# A minibinder against the Streptomyces SgcJ/EcaC family oxidoreductase

Target sequence: MSQQHPERAVALDVSERDRLAVAELPKKVMTAWAEHDADAFARLFTEAGTMILPGVFLKGRDAVRSFLAEAFEGPYRGTRVVGSPIDMRFSTSVSGLLVTRGGILAPGETEPARERAVHATWVVVRPGTEWQLASYQNSPRHAA

Starting binder: PESALVRALRRAYRRVREEGERADARRLEALIAFLERLAEPLAARAGSDEGENERSIVNPYLQEFRQFLRDFEERRRRR

A model of the two together, with the target as the first chain:
């Protein structure tokens, strides 16, 4: 009887649920960006979460919101973002890493140009009931 | 209230976007040089969250202006 654990089913259910929730974060980012909703985007981060892009360092949810609110009025206006999970690892039941491949789409593009293509690492945590970004950092996918 | 620098950047960006391929490459170069000269004063406010945030806000504009310039140079080479 003890050899017959539903361990795989329970671990798969818990792990599957967590995997799906973490995999939904890029979709929530894509939706918030497409709507140019800086508040919705920033809410995906923890209060002290950080966002790091080339030449950009933002500490805290308010900084993320302010940055995107301005960028959506200028350089990011009319753009979309895409990101597909390519690796996912959990270090605890409430923390992990998600790696994505994606980038920024200019208006009319269906895939990112080379100069806007990135890999990204998402440090994800679940301090309460929802998975959030403790940090996001990307790097160009193509060498200069 | 928004900083005067950010408002000026937004205005410059919109003008360049409206001009498109007709944009003046010398004007873009001058704008980029101006923004790069501001990088040190902005960095000198290191240790201030507000200074770091403003530097971060400026960066996407700078990247776009550099891309506009690269596109002009490539088109010129192709004729």
């Amino acid at each position: 009887m003890s050899q017959q654990h539903p361990e795989r089913a329970v671990a798969l259910d818990v792990s599957e649920r967590d995997r799906l929730a973490v995999a939904e974060l890029p979709k929530k980012v894509m939706t918030a960006w497409a709507e140019h909703d800086a508040d919705a985007f920033a809410r995906l981060f923890t209060e002290a979460g950080t966002m790091i892009l080339p030449g950009v360092f933002l500490k805290g949810r308010d900084a993320v919101r302010s940055f995107l609110a301005e960028a959506f009025e200028g350089p990011y206006r009319g753009t979309r973002v895409v990101g597909s999970p390519i690796d996912m690892r959990f270090s605890t039941s409430v923390s992990g890493l998600l790696v994505t491949r994606g980038g920024i789409l200019a208006p009319g593009e269906t895939e990112p140009a080379r100069e806007r293509a990135v890999h990204a690492t998402w440090v994800v945590v679940r301090p309460g009931t929802e998975w959030q970004l403790a940090s996001y950092q990307n790097s160009p996918r193509h060498a200069a | 209230p928004e900083s005067a620098l950010v408002r000026a950047l937004r205005r410059a960006y919109r003008r360049v976007r409206e001009e498109g391929e007709r944009a003046d490459a010398r004007r873009l170069e001058a704008l980029i040089a101006f923004l790069e000269r501001l990088a040190e004063p902005l960095a000198a406010r290191a240790g201030s969250d507000e200074g770091e945030n403003e530097r971060s806000i400026v960066n996407p504009y700078l990247q776009e202006f550099r891309q506009f310039l690269r596109d002009f140079e490539e088109r010129r080479r192709r004729r």

All structures and outcomes here were computed predictions about the interface, not measurements.

## The middle of binder helix 3

The predicted interaction with the target benefited from P60L. Proline had packed against target F67 and P75; leucine kept both and also reached A71 and Y76, probably filling this hydrophobic patch more completely. Nearby, binder S56 gained contact with target F67, while binder I57 slipped away from F67 and E70. This variant became the working design.

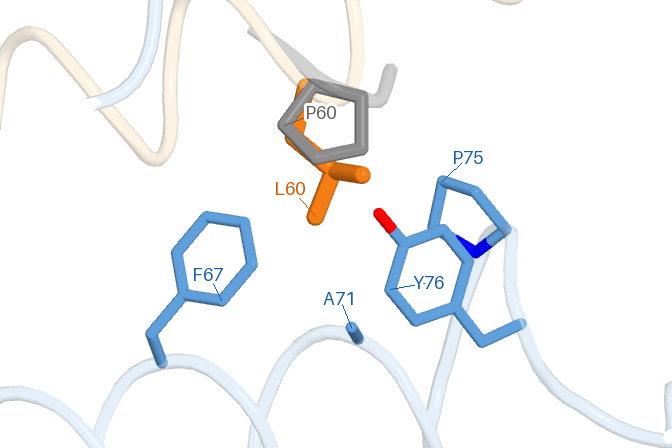
P60L beside target F67, A71, P75 and Y76, with the old side chain gray, the new one orange and target residues blue. Only one of the repeated predictions is pictured each time, with dashes for its possible hydrogen bonds; the text counts only contacts that most of the models share.

## The rim of the interface

The computed effect of R14N with N53D on binding was neutral. On helix 1, asparagine gave up arginine's salt bridge to target E73, but kept the hydrogen bond to its backbone and added one to target R77, which may have compensated. Binder position 53 only grazed the target either way. Neither change was kept.

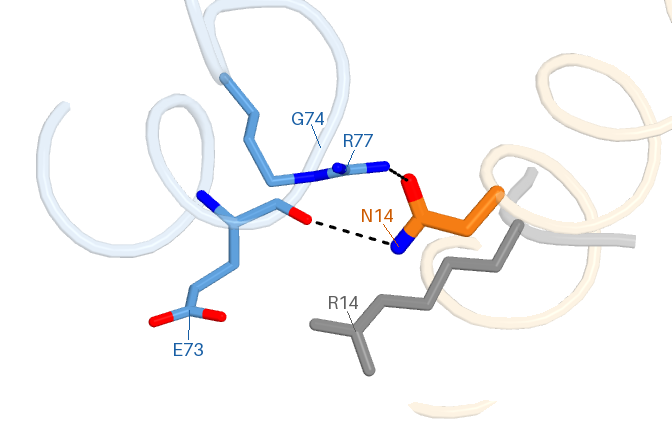
R14N with target E73, G74 and R77.

E52R with N59S was flagged as probably indistinguishable from the working design, and was set aside. Arginine lay against target F57 as glutamate had, suggesting that charge mattered little there. Serine preserved asparagine's hydrogen bond to the backbone of target G55, though not its packing.

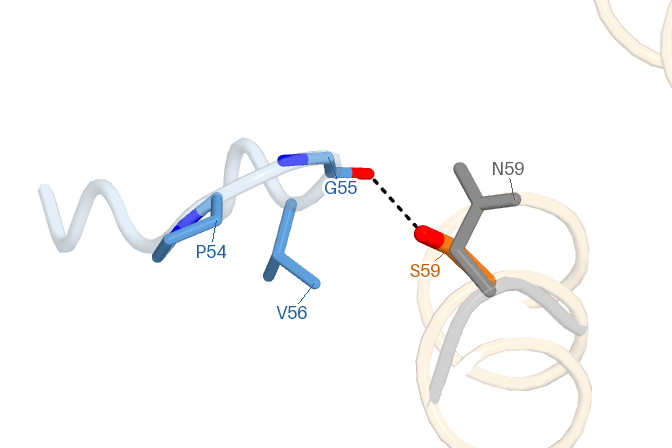
N59S with target P54, G55 and V56.

Once I57V and Q63F were in the sequence, predicted affinity was about the same, and the working design stood. Valine, like isoleucine, only brushed target F67 and E70. Phenylalanine lost glutamine's hydrogen bond to the backbone of target P54 and found no stable partner, so that bond appeared dispensable.

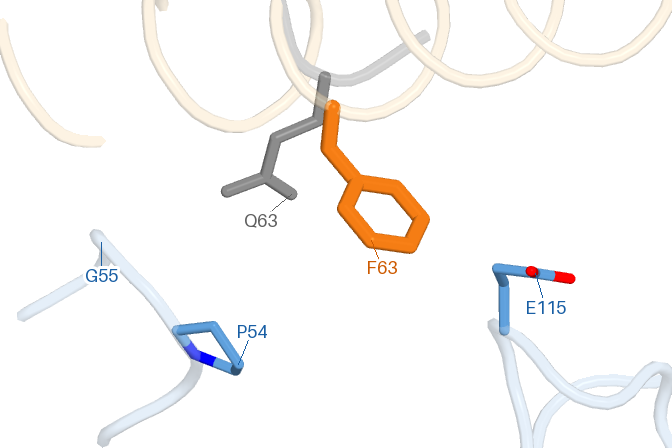
Q63F with target P54, G55 and E115.

## Along binder helix 3

The modelled interaction suffered badly with Y61D, which was rejected. Tyrosine had hydrogen-bonded to target E70 and packed against E70, G74 and P75. The variant could not be placed on the target with confidence. Plausibly, aspartate both removed the ring's broad surface and put a negative charge beside the target's glutamate.

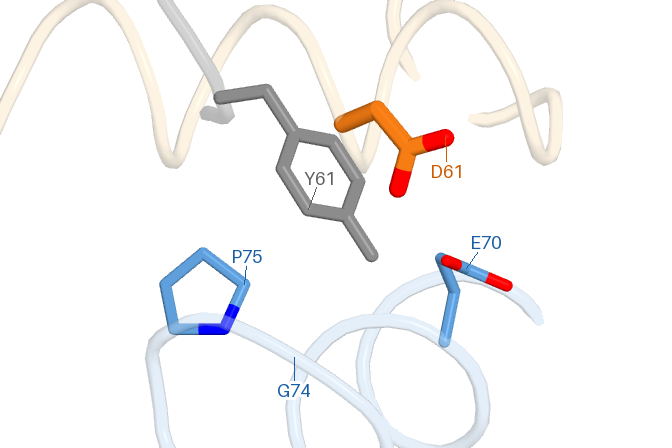
Y61D laid onto the earlier design's pose, with target E70, G74 and P75.

E52Q with Q67M had an essentially neutral effect on predicted binding and was not retained. Glutamine maintained the packing on target F57. Binder position 67 merely traded a glancing contact with target E115 for one with R116.

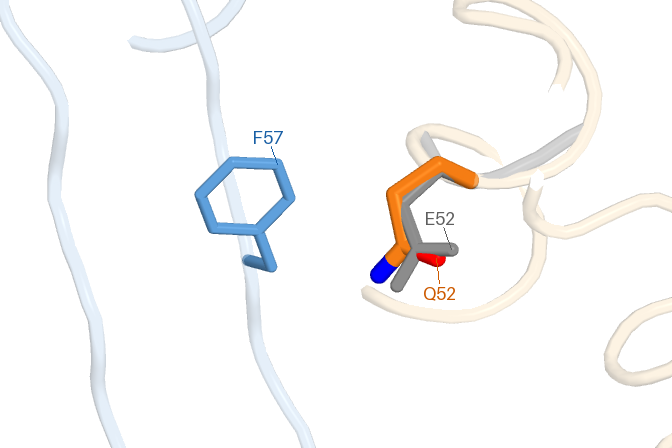
E52Q with target F57.

E64L was flagged as probably far looser than the working design, and was discarded. Leucine packed on target P75 just as glutamate had, while binder R14 lost its hydrogen bond to the backbone of target E73. These contacts did not explain so large a drop, although a polar side chain may suit position 64 better.

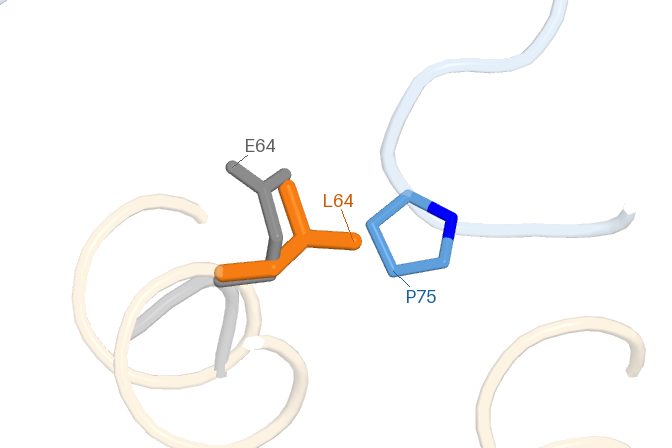
E64L with target P75.

With I57L in the sequence, computed affinity was practically unchanged, so isoleucine stayed. Leucine packed against target F67 and E70 more fully, to no evident advantage. Binder R14 again lost its backbone hydrogen bond, making that loss an unlikely explanation for the E64L result.

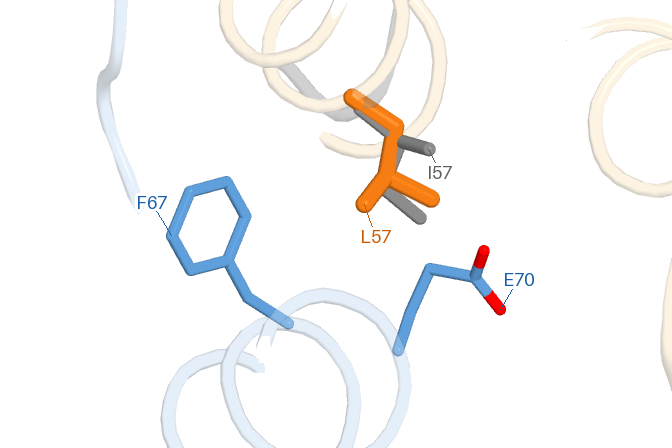
I57L with target F67 and E70.

The predicted interaction was largely unaffected by I57T, which was also left out. Threonine skimmed target F67 and E70 as isoleucine had. Tolerance of a smaller, polar residue suggested that binder position 57 contributed little.

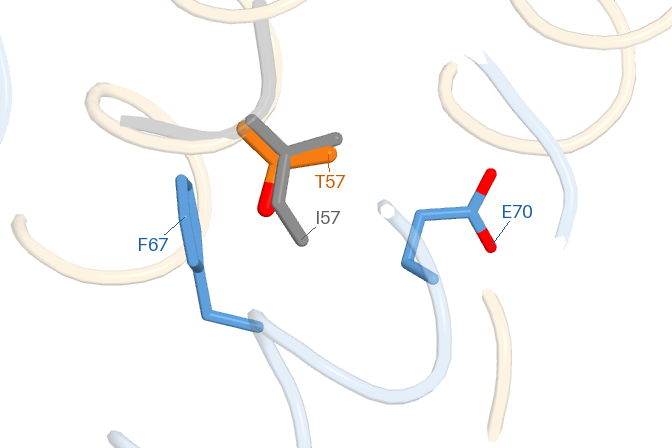
I57T with target F67 and E70.

## Binder helices 1 and 3 together

The effect of V6R with S56I on modelled binding was strongly negative, and both were dropped. Valine had packed on target E70. Serine had sat against target V56 and F67, hydrogen-bonding to the backbone of F57. No reliable pose emerged for the variant. Branched, nonpolar isoleucine might have disrupted that polar contact, or arginine might have crowded E70, but the two changes were not separated.

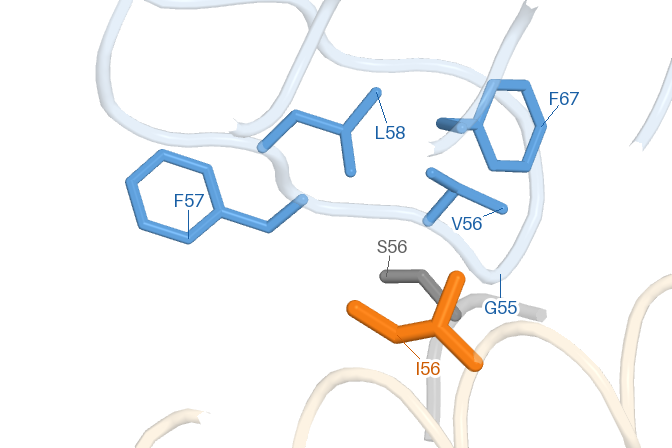
S56I with target G55, V56, F57, L58 and F67.

E2P with E64D was flagged as probably tighter than the working design. Proline removed a binder negative charge near target E70, while aspartate kept the packing on target P75 with a shorter acidic side chain. Binder R10 gained packing on target E73, although R14 lost its bond to that residue's backbone and binder D71 came near the like-charged target E115. Relief of repulsion at E70 was a plausible cause, but neither change was tested alone. Both entered the working design.

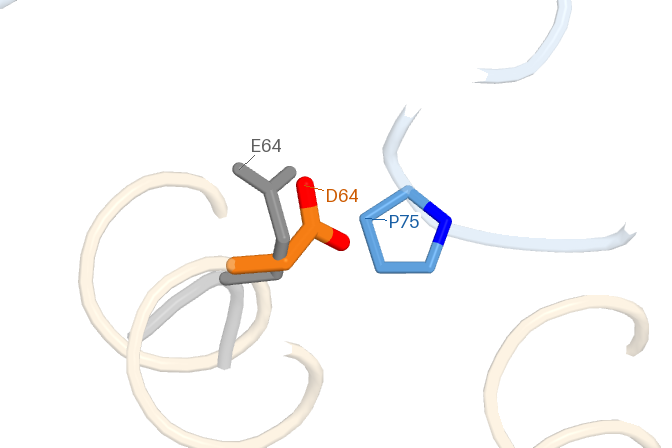
E64D with target P75.

Once R14H and S56N were present, expected affinity stayed about level, and the pair was not adopted. Histidine replaced the salt bridge to target E73 with a backbone hydrogen bond, and removed a positive charge near target R77. Asparagine kept serine's contacts, including the bond to the target F57 backbone, and added target L58. Binder E52 lost its contact with F57.

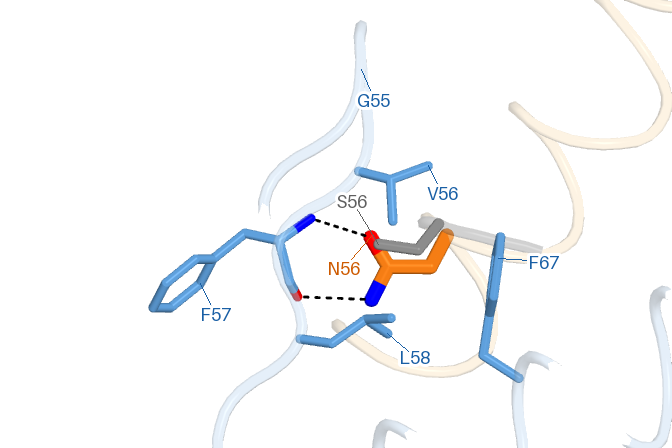
S56N with target G55, V56, F57, L58 and F67.

The computed interaction suffered with R10K, so arginine remained. Lysine kept the salt bridge to target E70 and even added one to E73. However, binder V6 lost its packing on E70, and binder Y61 lost both its packing and its hydrogen bond there. Arginine's broad guanidinium group may have held E70 where those neighbors could reach it, which charge alone did not achieve.

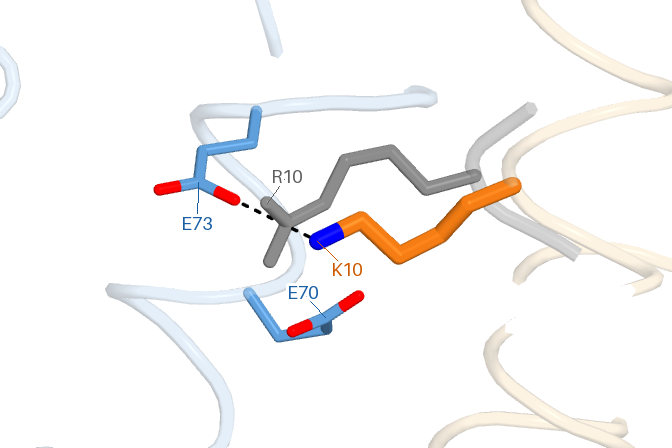
R10K with target E70 and E73.

The predicted effect of S56N with I57A was neutral, leaving the working design as it was. Asparagine again kept the backbone bond to target F57 and reached L58, while binder E52 again lost contact. Alanine gave up the packing on target F67 that isoleucine made in this design, further suggesting that it was expendable.

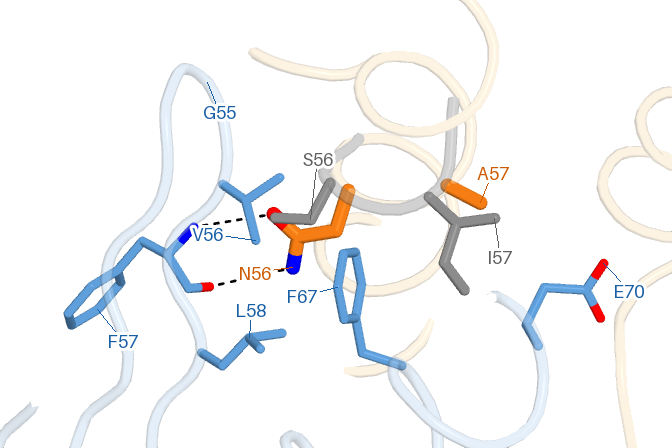
S56N and I57A with target G55, V56, F57, L58, F67 and E70.

R14A with I57M was flagged as probably looser than the working design, and was rejected. Alanine lost the salt bridge to target E73 and made no lasting contact, while methionine extended from target F67 to S66 and E70. Binder R10 lost its packing on E73, and binder Y13 and Y61 each lost a contact with target G74. Asparagine and histidine at position 14 had both retained a bond to E73, so losing that link was a reasonable suspect, though methionine could also have been responsible.

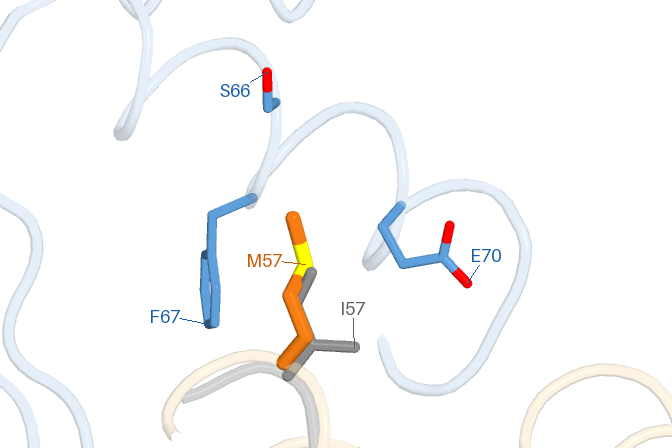
I57M with target S66, F67 and E70.

## Contacts with the target's loops and strand

With Q67M alone in the sequence, predicted affinity was lower, and glutamine was kept. Glutamine now packed on target E115, whereas methionine shifted to R116. The same change had been tolerated alongside E52Q, when glutamine scarcely reached E115. Its cost may therefore have depended on that closer contact, or on the accompanying changes.

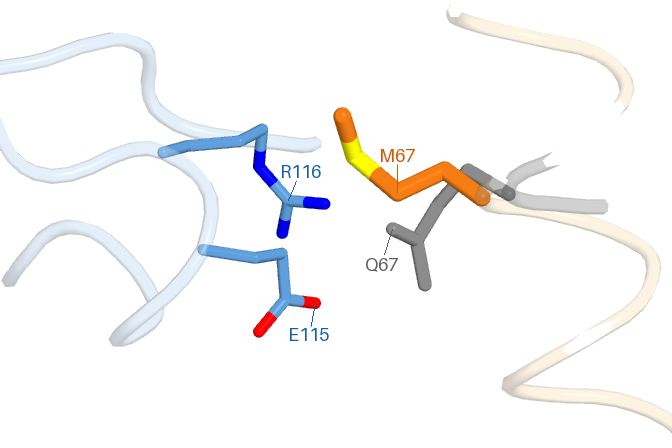
Q67M with target E115 and R116.

The modelled interaction suffered severely with Y13Q, which was discarded. Tyrosine had packed on target G74 and P75 and hydrogen-bonded to the G74 backbone; with glutamine, the binder's placement became uncertain. A flat ring probably suited the exposed glycine and proline in a way that a flexible amide could not.

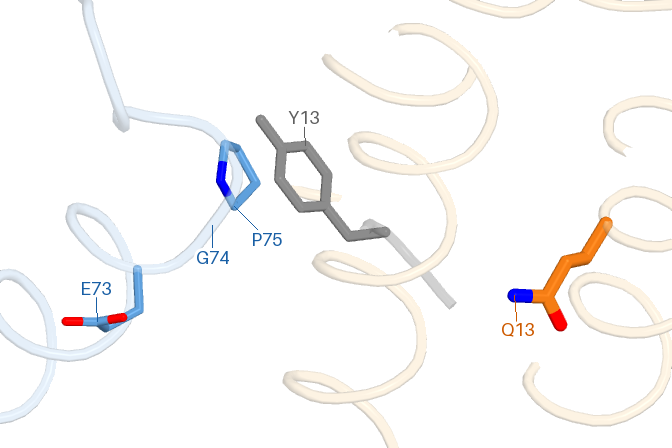
Y13Q laid onto the earlier design's pose, with target E73, G74 and P75.

The effect of E52M on computed binding was neutral, and glutamate stayed. Methionine packed on target F57 as glutamate, arginine and glutamine all had, suggesting that various long side chains could supply this contact.

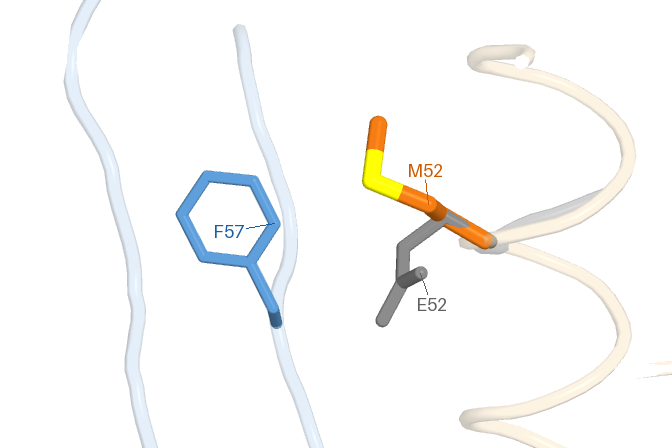
E52M with target F57.

## The resulting complex

The best design carried E2P, P60L and E64D. It had a confidently predicted interface and was expected to bind far better than the starting binder.

Final binder: PPSALVRALRRAYRRVREEGERADARRLEALIAFLERLAEPLAARAGSDEGENERSIVNLYLQDFRQFLRDFEERRRRR

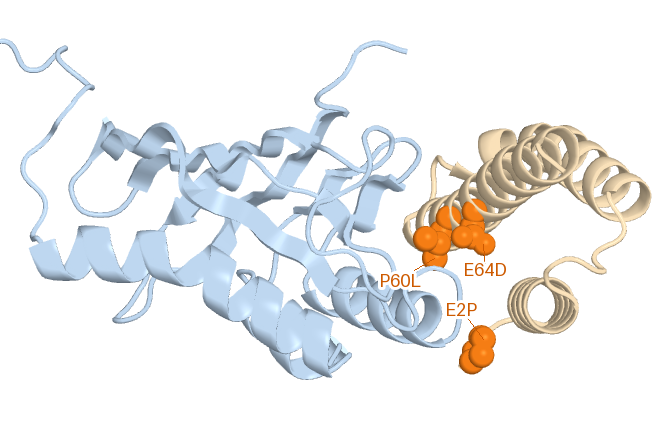
The whole final complex, with the target pale blue, the binder pale orange and side chains that differ from the start as orange spheres.

## What the target wanted from a binder

The predictions favored a binder centered on the target's stretch from F67 to Y76. Tyrosines at binder positions 13 and 61 covered target G74 and P75, and the nonaromatic replacement tried at each was very costly. Leucine was preferred to proline at binder position 60, against the hydrophobic patch. Arginine was preferred to lysine at position 10, where it joined binder V6 and Y61 around target E70.

Around this core, the favored binder had a small or polar residue at 56 that could bond to the target F57 backbone, and a polar residue at 14 that reached target E73. It also had an acidic residue at 64 and glutamine at 67. Binder positions 52, 53, 57, 59 and 63 accepted most changes tried, without predicted gain.

The predictions argued against leucine at binder position 64 and against combining V6R with S56I or R14A with I57M. They also suggested keeping negative charge away from target E70, although neither change bearing on this, E2P or Y61D, isolated the effect of charge.